Designing a minibinder against a (2Fe-2S) ferredoxin domain

The target is a (2Fe-2S) ferredoxin domain-containing protein from Galactobacillus timonensis.

Target sequence: MINVEICIGSACYVKGSSRIVEIMKEMVADHHWEDRVSLKGAFCMKACQAGMGLGVRVNGELLDGVTLENARSLVEAKVQELMV

Starting binder, 65 residues: SPPPVFSKTDIGKLPLIVELGVEREDMDDDQIEFFREVVKEVKESDDVSEEYKKAADKVEEILNQ

This is the structural model for those sequences.
């Protein structure tokens, strides 16, 4: 099971983390990854300390530079990498 | 009762907490206390949809674990 954690803390929520959640749900459905990928919320990821995008972790690894525009591509690539 | 200090974004987090499987141990004491108040305000409000009232009930169950 690959864990995708999405920050829903106040700073990330204002930046659009609810839209990230929708994108991740769409990604999981499109690939039929329901049995391979788990989406989970978190309140503290230290992403705001980095100042470089929305807080998203894949199997505990914080992704750098996540935006609404690249979130699907970045997470897809990381998940596919972990599946190999 | 004091006026609510909650925004629409605070209420909007209730369904996300449920949907994303957030557990009590994922929250600190301040967050737990804050969401208890959000849940209370939602359940007492006449202006909040049934969807959010159901989410508030589920979040309350999480908070009381």
């Amino acid at each position: 099971m690959i864990n995708v954690e999405i920050c829903i803390g106040s700073a990330c929520y204002v930046k659009g983390s609810s839209r990230i959640v929708e994108i991740m749900k769409e990604m999981v459905a499109d690939h039929h990854w329901e049995d391979r990928v788990s989406l989970k919320g978190a309140f503290c990821m230290k992403a705001c300390q980095a100042g470089m995008g929305l807080g998203v972790r894949v199997n505990g690894e914080l992704l750098d530079g996540v935006t609404l525009e690249n979130a699907r591509s970045l997470v897809e690539a990381k998940v596919q990498e972990l599946m190999v | 009762s004091p006026p609510p200090v909650f925004s629409k974004t605070d209420i909007g987090k209730l369904p996300l907490i449920v949907e994303l499987g957030v557990e009590r141990e994922d929250m600190d004491d301040d967050q737990i206390e804050f969401f208890r108040e959000v849940v209370k305000e939602v359940k007492e409000s006449d202006d909040v949809s049934e969807e959010y009232k159901k989410a508030a009930d589920k979040v309350e169950e999480i908070l009381n674990q």

The target's site spans helical residues including Tyr13, Val21 and Lys25, a strand from Leu39 to Gly41, and loop residues including Ile8 and Phe43. All structures and binding effects here are computed rather than measured. Each trial modifies the current lead, initially the starting binder, which has no reliable bound pose.

1. Q: What does I17A/E19Y/L20I do to the predicted strength of the complex? A: Weakens it. These swaps lie in the binder's first helix, but neither version docks convincingly, so contacts cannot explain the loss.

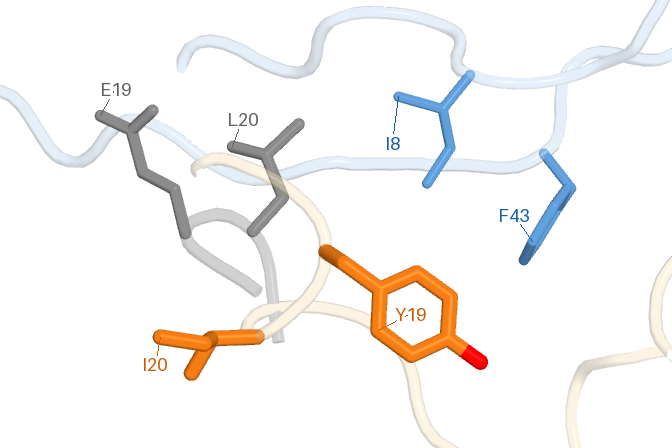
L20I/E19Y near target Ile8 and Phe43, with the old binder overlaid on the new pose (old side chains gray, new orange, target blue). Throughout, dashed lines are the polar contacts of just the one model drawn; the description keeps to bonds found in a majority of the models.

2. Q: Up, down or flat: where does K13Q/F34H send predicted binding? A: Up, making this the current lead. A credible pose emerges, with binder Gln13 hydrogen-bonding to the backbone of target Ile8 and resting against target Tyr13. A neutral amide may suit this spot better than lysine, though His34, in binder helix 2, could contribute without steady contact.

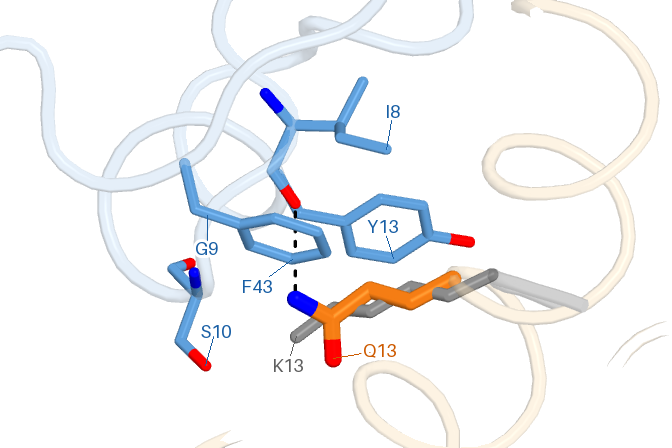
K13Q beside target Ile8, Gly9, Ser10 and Tyr13.

3. Q: Would G21W/D26V strengthen the binder's modelled grip? A: No, it weakens it greatly, and docking becomes uncertain. Both binder loop residues originally engage target Lys40, Gly21 through a backbone hydrogen bond and Asp26 through a salt bridge. Valine cannot pair with that charge, and tryptophan may strain the loop.

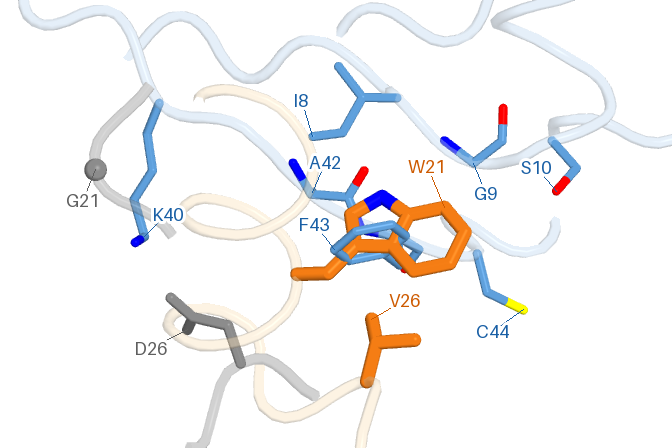
G21W/D26V overlaid on the earlier pose, near target Ile8, Lys40 and Phe43.

4. Q: Is P3N/V39S predicted to bind more tightly or more loosely than the current lead? A: More tightly, and both swaps stay. Neither position, in the binder's opening loop and second helix, steadily touches the target before or after, leaving the gain unexplained.

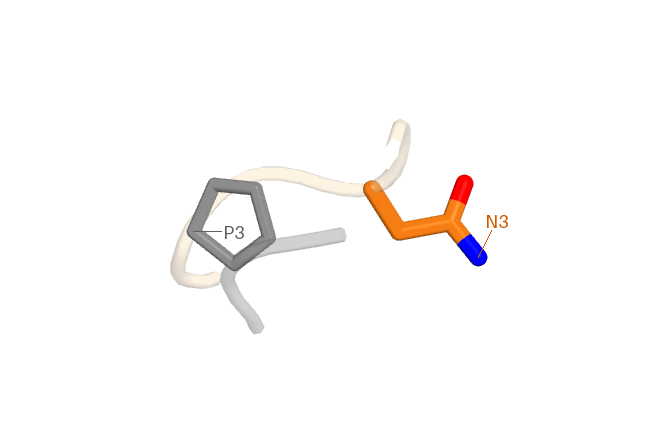
P3N with the old binder overlaid on the new pose and no target residue nearby.

5. Q: What does V22A/D26F/Q31M do to the modelled complex? A: Weakens it severely, leaving no dependable pose. In the current lead, Val22 meets target Gly41 and Phe43, Asp26 pairs with target Lys40, and Gln31 leans on target Phe43. Removing the aspartate again is a plausible cause, but it is not tested alone.

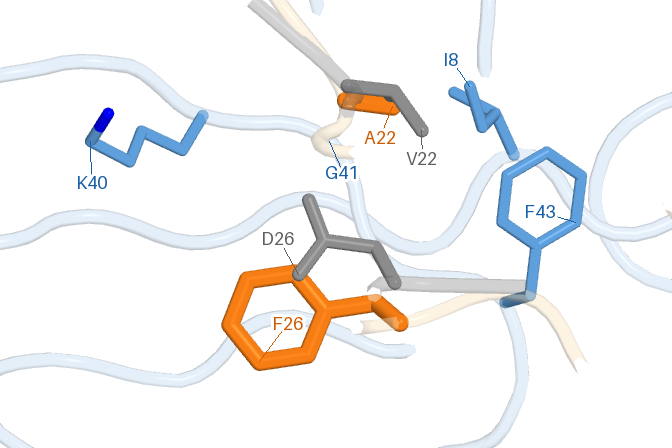
V22A/D26F near target Lys40, Gly41 and Phe43.

6. Q: Up, down or flat: how does T9I/E44A affect computed binding? A: Flat, so the current lead stands. In binder helix 1, Ile9 retains threonine's contacts with target Ser10 and Tyr13 and also reaches Val14, without evident benefit. Binder position 44 makes no lasting contact either way.

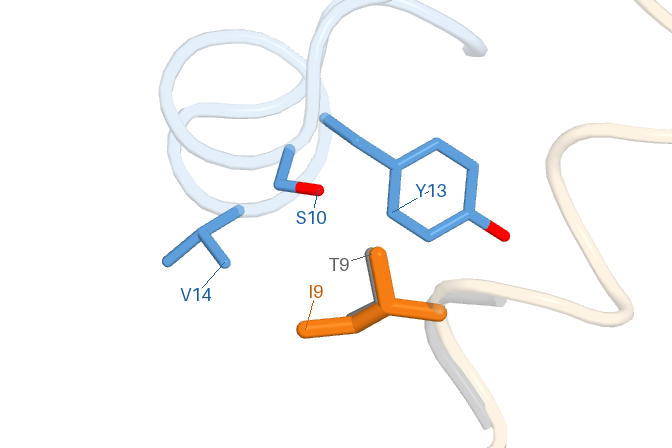
T9I beside target Ser10, Tyr13 and Val14.

7. Q: Would T9V/I11L/L63V strengthen the predicted grip? A: Yes, and all three carry forward. Binder Val9 replaces a hydroxyl with a methyl while still touching target Ser10 and Tyr13; binder positions 11 and 63 remain outside the interface. Packing actually drops between binder Gln13 and target Tyr13, and from binder Val22 and Met27 onto target Phe43, so contacts do not explain the gain.

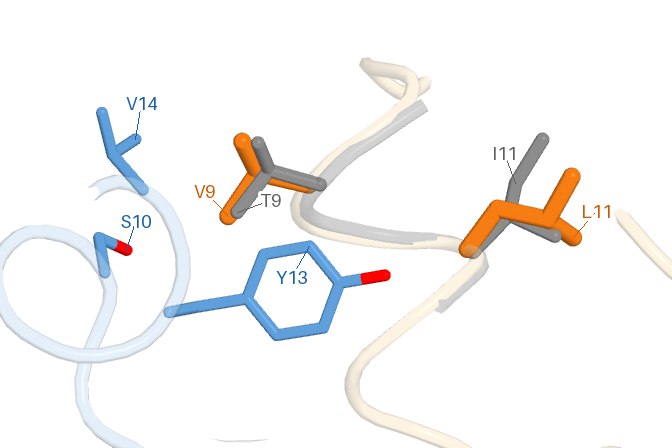
T9V/I11L with target Ser10, Tyr13 and Val14.

8. Q: Is L20K/F35L expected to bind more tightly or more loosely? A: Far more loosely, with no trustworthy pose. Binder Leu20 normally nestles against target Val21, Lys40 and Gly41, sharing a backbone hydrogen bond with Gly41. Lysine would probably bury a positive charge beside another. Binder Phe35, in helix 2, also gives up the ring that meets target Phe43.

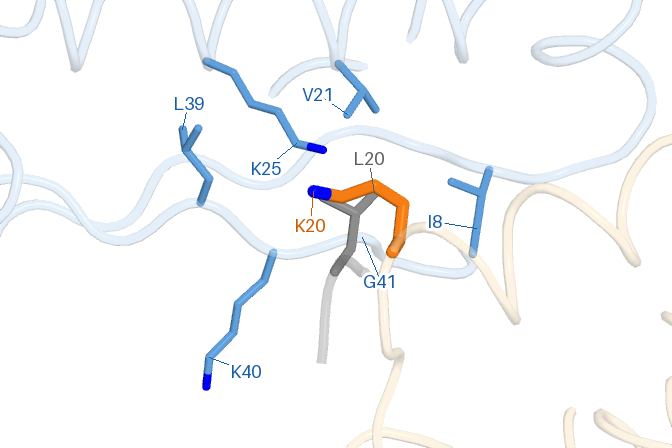
L20K among target Val21, Lys25, Lys40 and Gly41.

9. Q: What does L16A/E19K do to the complex's computed strength? A: Weakens it greatly. In binder helix 1, shrinking Leu16 keeps contact with target Ile8 but loses Tyr13 and Ser18. Binder Lys19 only grazes target Glu22 and Lys25, forfeiting glutamate's salt bridge to the latter. Binder Gly21 also loses its hydrogen bond to target Lys40.

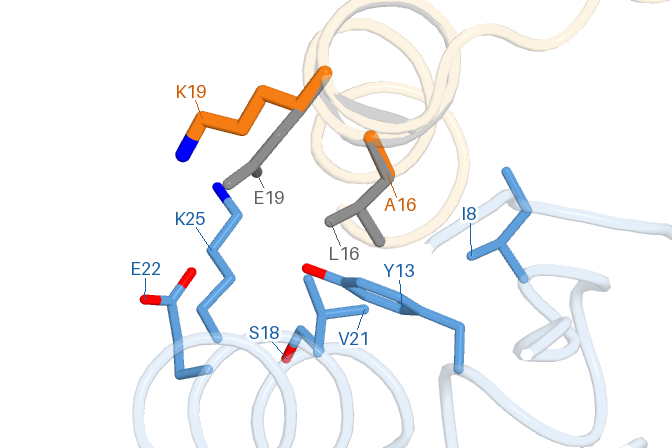
L16A/E19K near target Ile8, Tyr13, Ser18, Glu22 and Lys25.

10. Q: Up, down or flat: where does L16Y/I17W/F35P take predicted binding? A: Far down, and the binder cannot be placed reliably. Larger rings may crowd the spaces binder Leu16 fills by target Tyr13 and binder Ile17 fills by target Phe43. Proline removes another Phe43 partner and may distort binder helix 2.

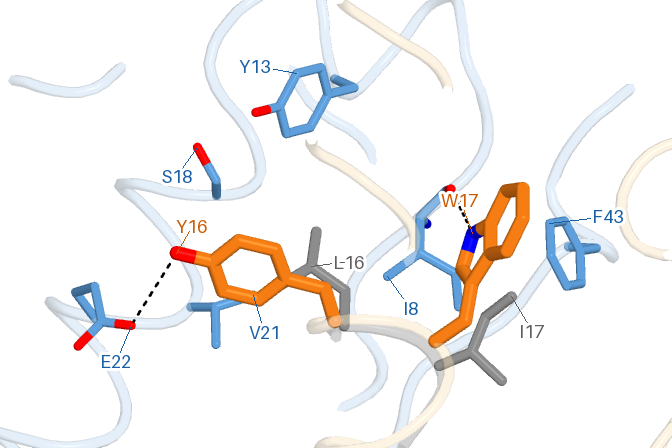
L16Y/I17W near target Ile8, Tyr13 and Phe43.

11. Q: Would L16P/M27F/Q31D strengthen the modelled grip? A: No, it weakens it sharply, and no clear pose remains. Proline probably disrupts binder helix 1, while aspartate brings charge to where binder Gln31 meets target Phe43. Binder Met27 only brushes that ring beforehand, so its part is unclear.

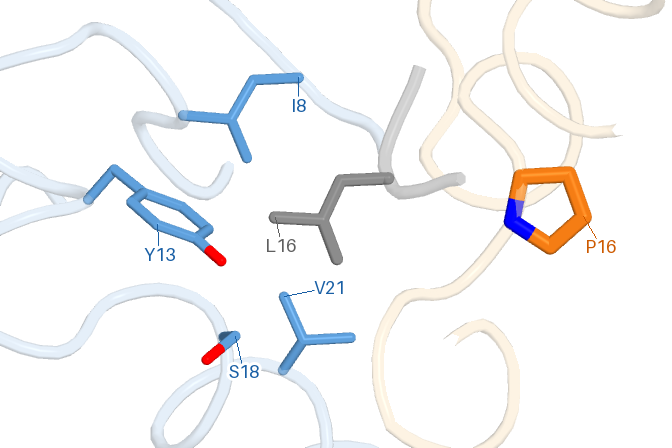
L16P overlaid on the earlier pose, with target Ile8, Tyr13, Ser18 and Val21.

12. Q: Is E33R/K43L predicted to bind more tightly or more loosely? A: Neither; it does about as well and is not kept. Both positions in binder helix 2 lack steady target contact before and after, which may be why changing their charges is tolerated.

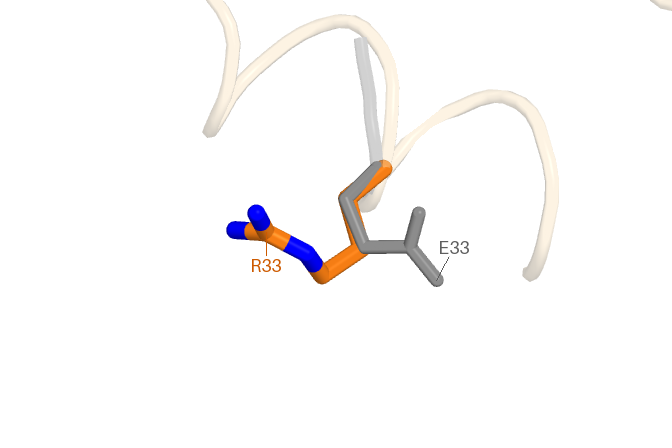
E33R, with no target residue close enough to show.

13. Q: What does L16I/V22Q do to the predicted complex? A: Weakens it. Binder Ile16 keeps leucine's partners, binder Gln22 adds contacts with target Ile8 and Lys40 and a hydrogen bond to Gly41's backbone, and binder Met27 regains target Phe43. However, binder Leu20 loses target Lys40 and Gly41, including its backbone hydrogen bond. Glutamine may be displacing a more valuable interaction.

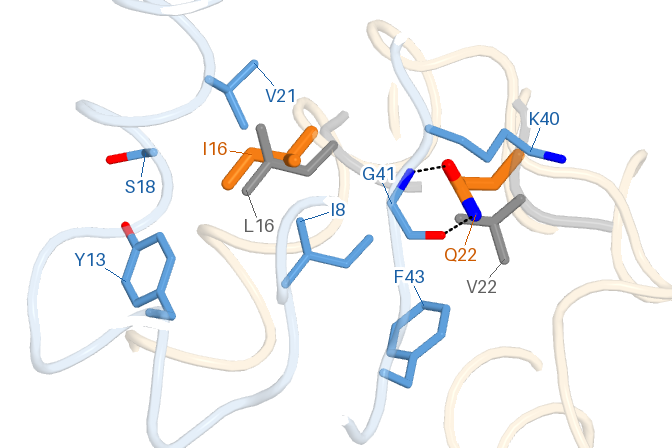
L16I/V22Q with target Ile8, Tyr13, Lys40 and Gly41.

14. Q: Up, down or flat: how does P4K/F6Y/Q31L affect modelled binding? A: Up, giving a new current lead. Binder Leu31 takes glutamine's place against target Phe43, and binder Met27 joins it, although binder Gly21 loses its hydrogen bond to target Lys40. Leucine plausibly suits the nonpolar ring better, but the opening-loop swaps, which make no steady contact, may also contribute.

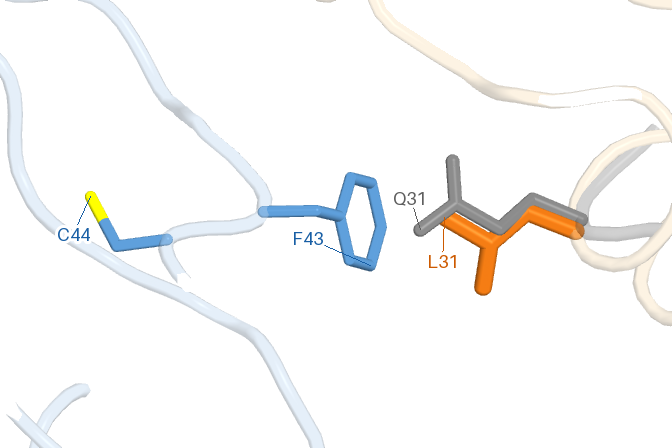
Q31L beside target Phe43 and Cys44.

15. Q: Would L16M/L20D/F35V strengthen the computed grip? A: No, it weakens it greatly, and the pose becomes doubtful. Aspartate likely fits poorly where binder Leu20 covers target Val21. The other swaps reshape the side chain facing target Ile8 and Tyr13 and shrink one facing target Phe43.

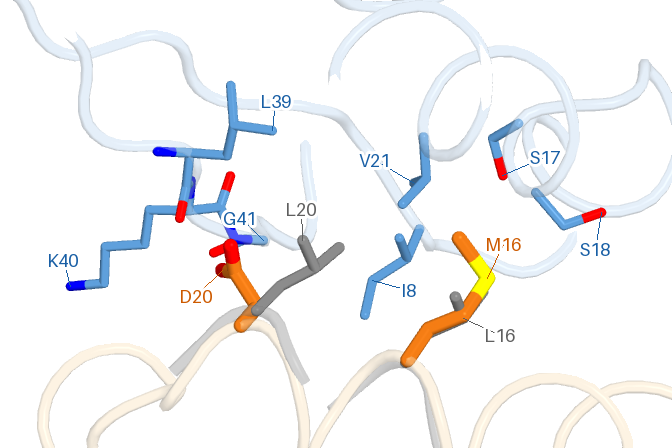
L16M/L20D overlaid on the earlier pose, near target Ile8, Val21 and Lys40.

16. Q: Is E19Q/L31A expected to bind more tightly or more loosely? A: Far more loosely. Binder Gln19 avoids glutamate's like-charge approach to target Glu22, but trades packing and a salt bridge with target Lys25 for a hydrogen bond. Binder Ala31 no longer holds target Phe43. Either loss could matter.

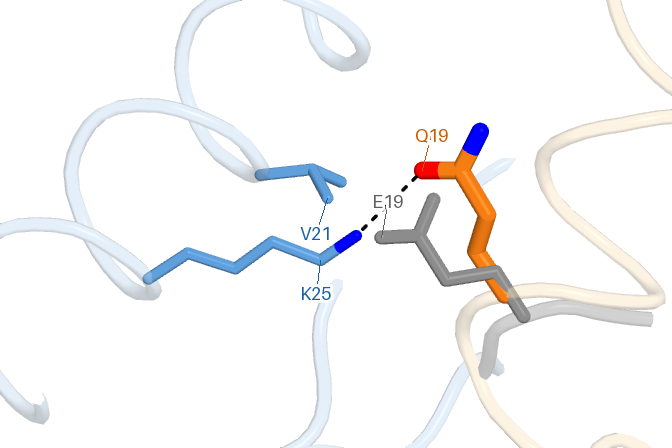
E19Q near target Val21 and Lys25.

17. Q: What does L16I/L20I/L31R do to the complex's predicted strength? A: Weakens it greatly, even though binder Glu19 is no longer close to target Glu22. Binder Ile16 loses target Val21, and binder Ile20 reaches target Leu39 but drops the backbone bond to Gly41. Isoleucine's branching near the backbone may fit poorly, as may the charge of binder Arg31, which still touches target Phe43.

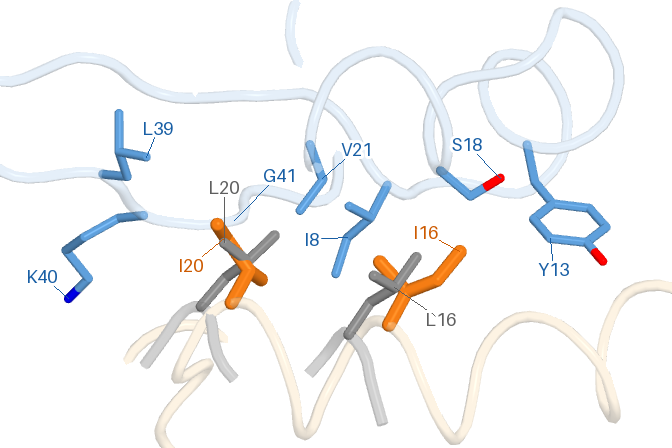
L16I/L20I among target Tyr13, Val21, Leu39 and Gly41.

The best design comes from trial 14 and carries P3N/P4K/F6Y/T9V/I11L/K13Q/Q31L/F34H/V39S/L63V. It is predicted to bind far better than the start, with a confidently modelled interface.

Final sequence: SPNKVYSKVDLGQLPLIVELGVEREDMDDDLIEHFREVSKEVKESDDVSEEYKKAADKVEEIVNQ

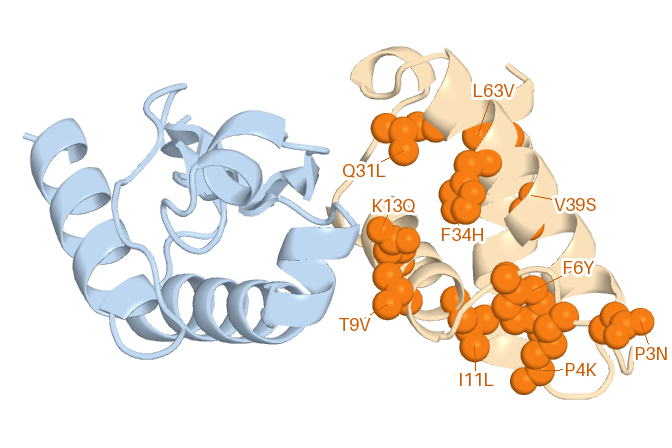
The final complex, with the target pale blue, the binder pale orange and side chains changed from the start as orange spheres.

The predictions favor a nonpolar core: binder Leu16 against target Ile8, Tyr13, Ser18 and Val21, and binder Leu20 against the target strand, its backbone bonded to Gly41 with binder Val22 alongside. Hydrophobic binder residues Ile17, Met27, Leu31 and Phe35 surround target Phe43, while binder Val9 touches target Tyr13. They also favor specific polar partners: binder Gln13 for the target's Ile8 backbone, and acidic binder Glu19 and Asp26 for target Lys25 and Lys40, respectively.

Because every swap comes in a group, individual preferences remain inferences. Still, the predictions argue against removing those acids, replacing Leu16 or Leu20 even with isoleucine, shrinking or charging the side chains around target Phe43, and introducing proline at helical contact positions.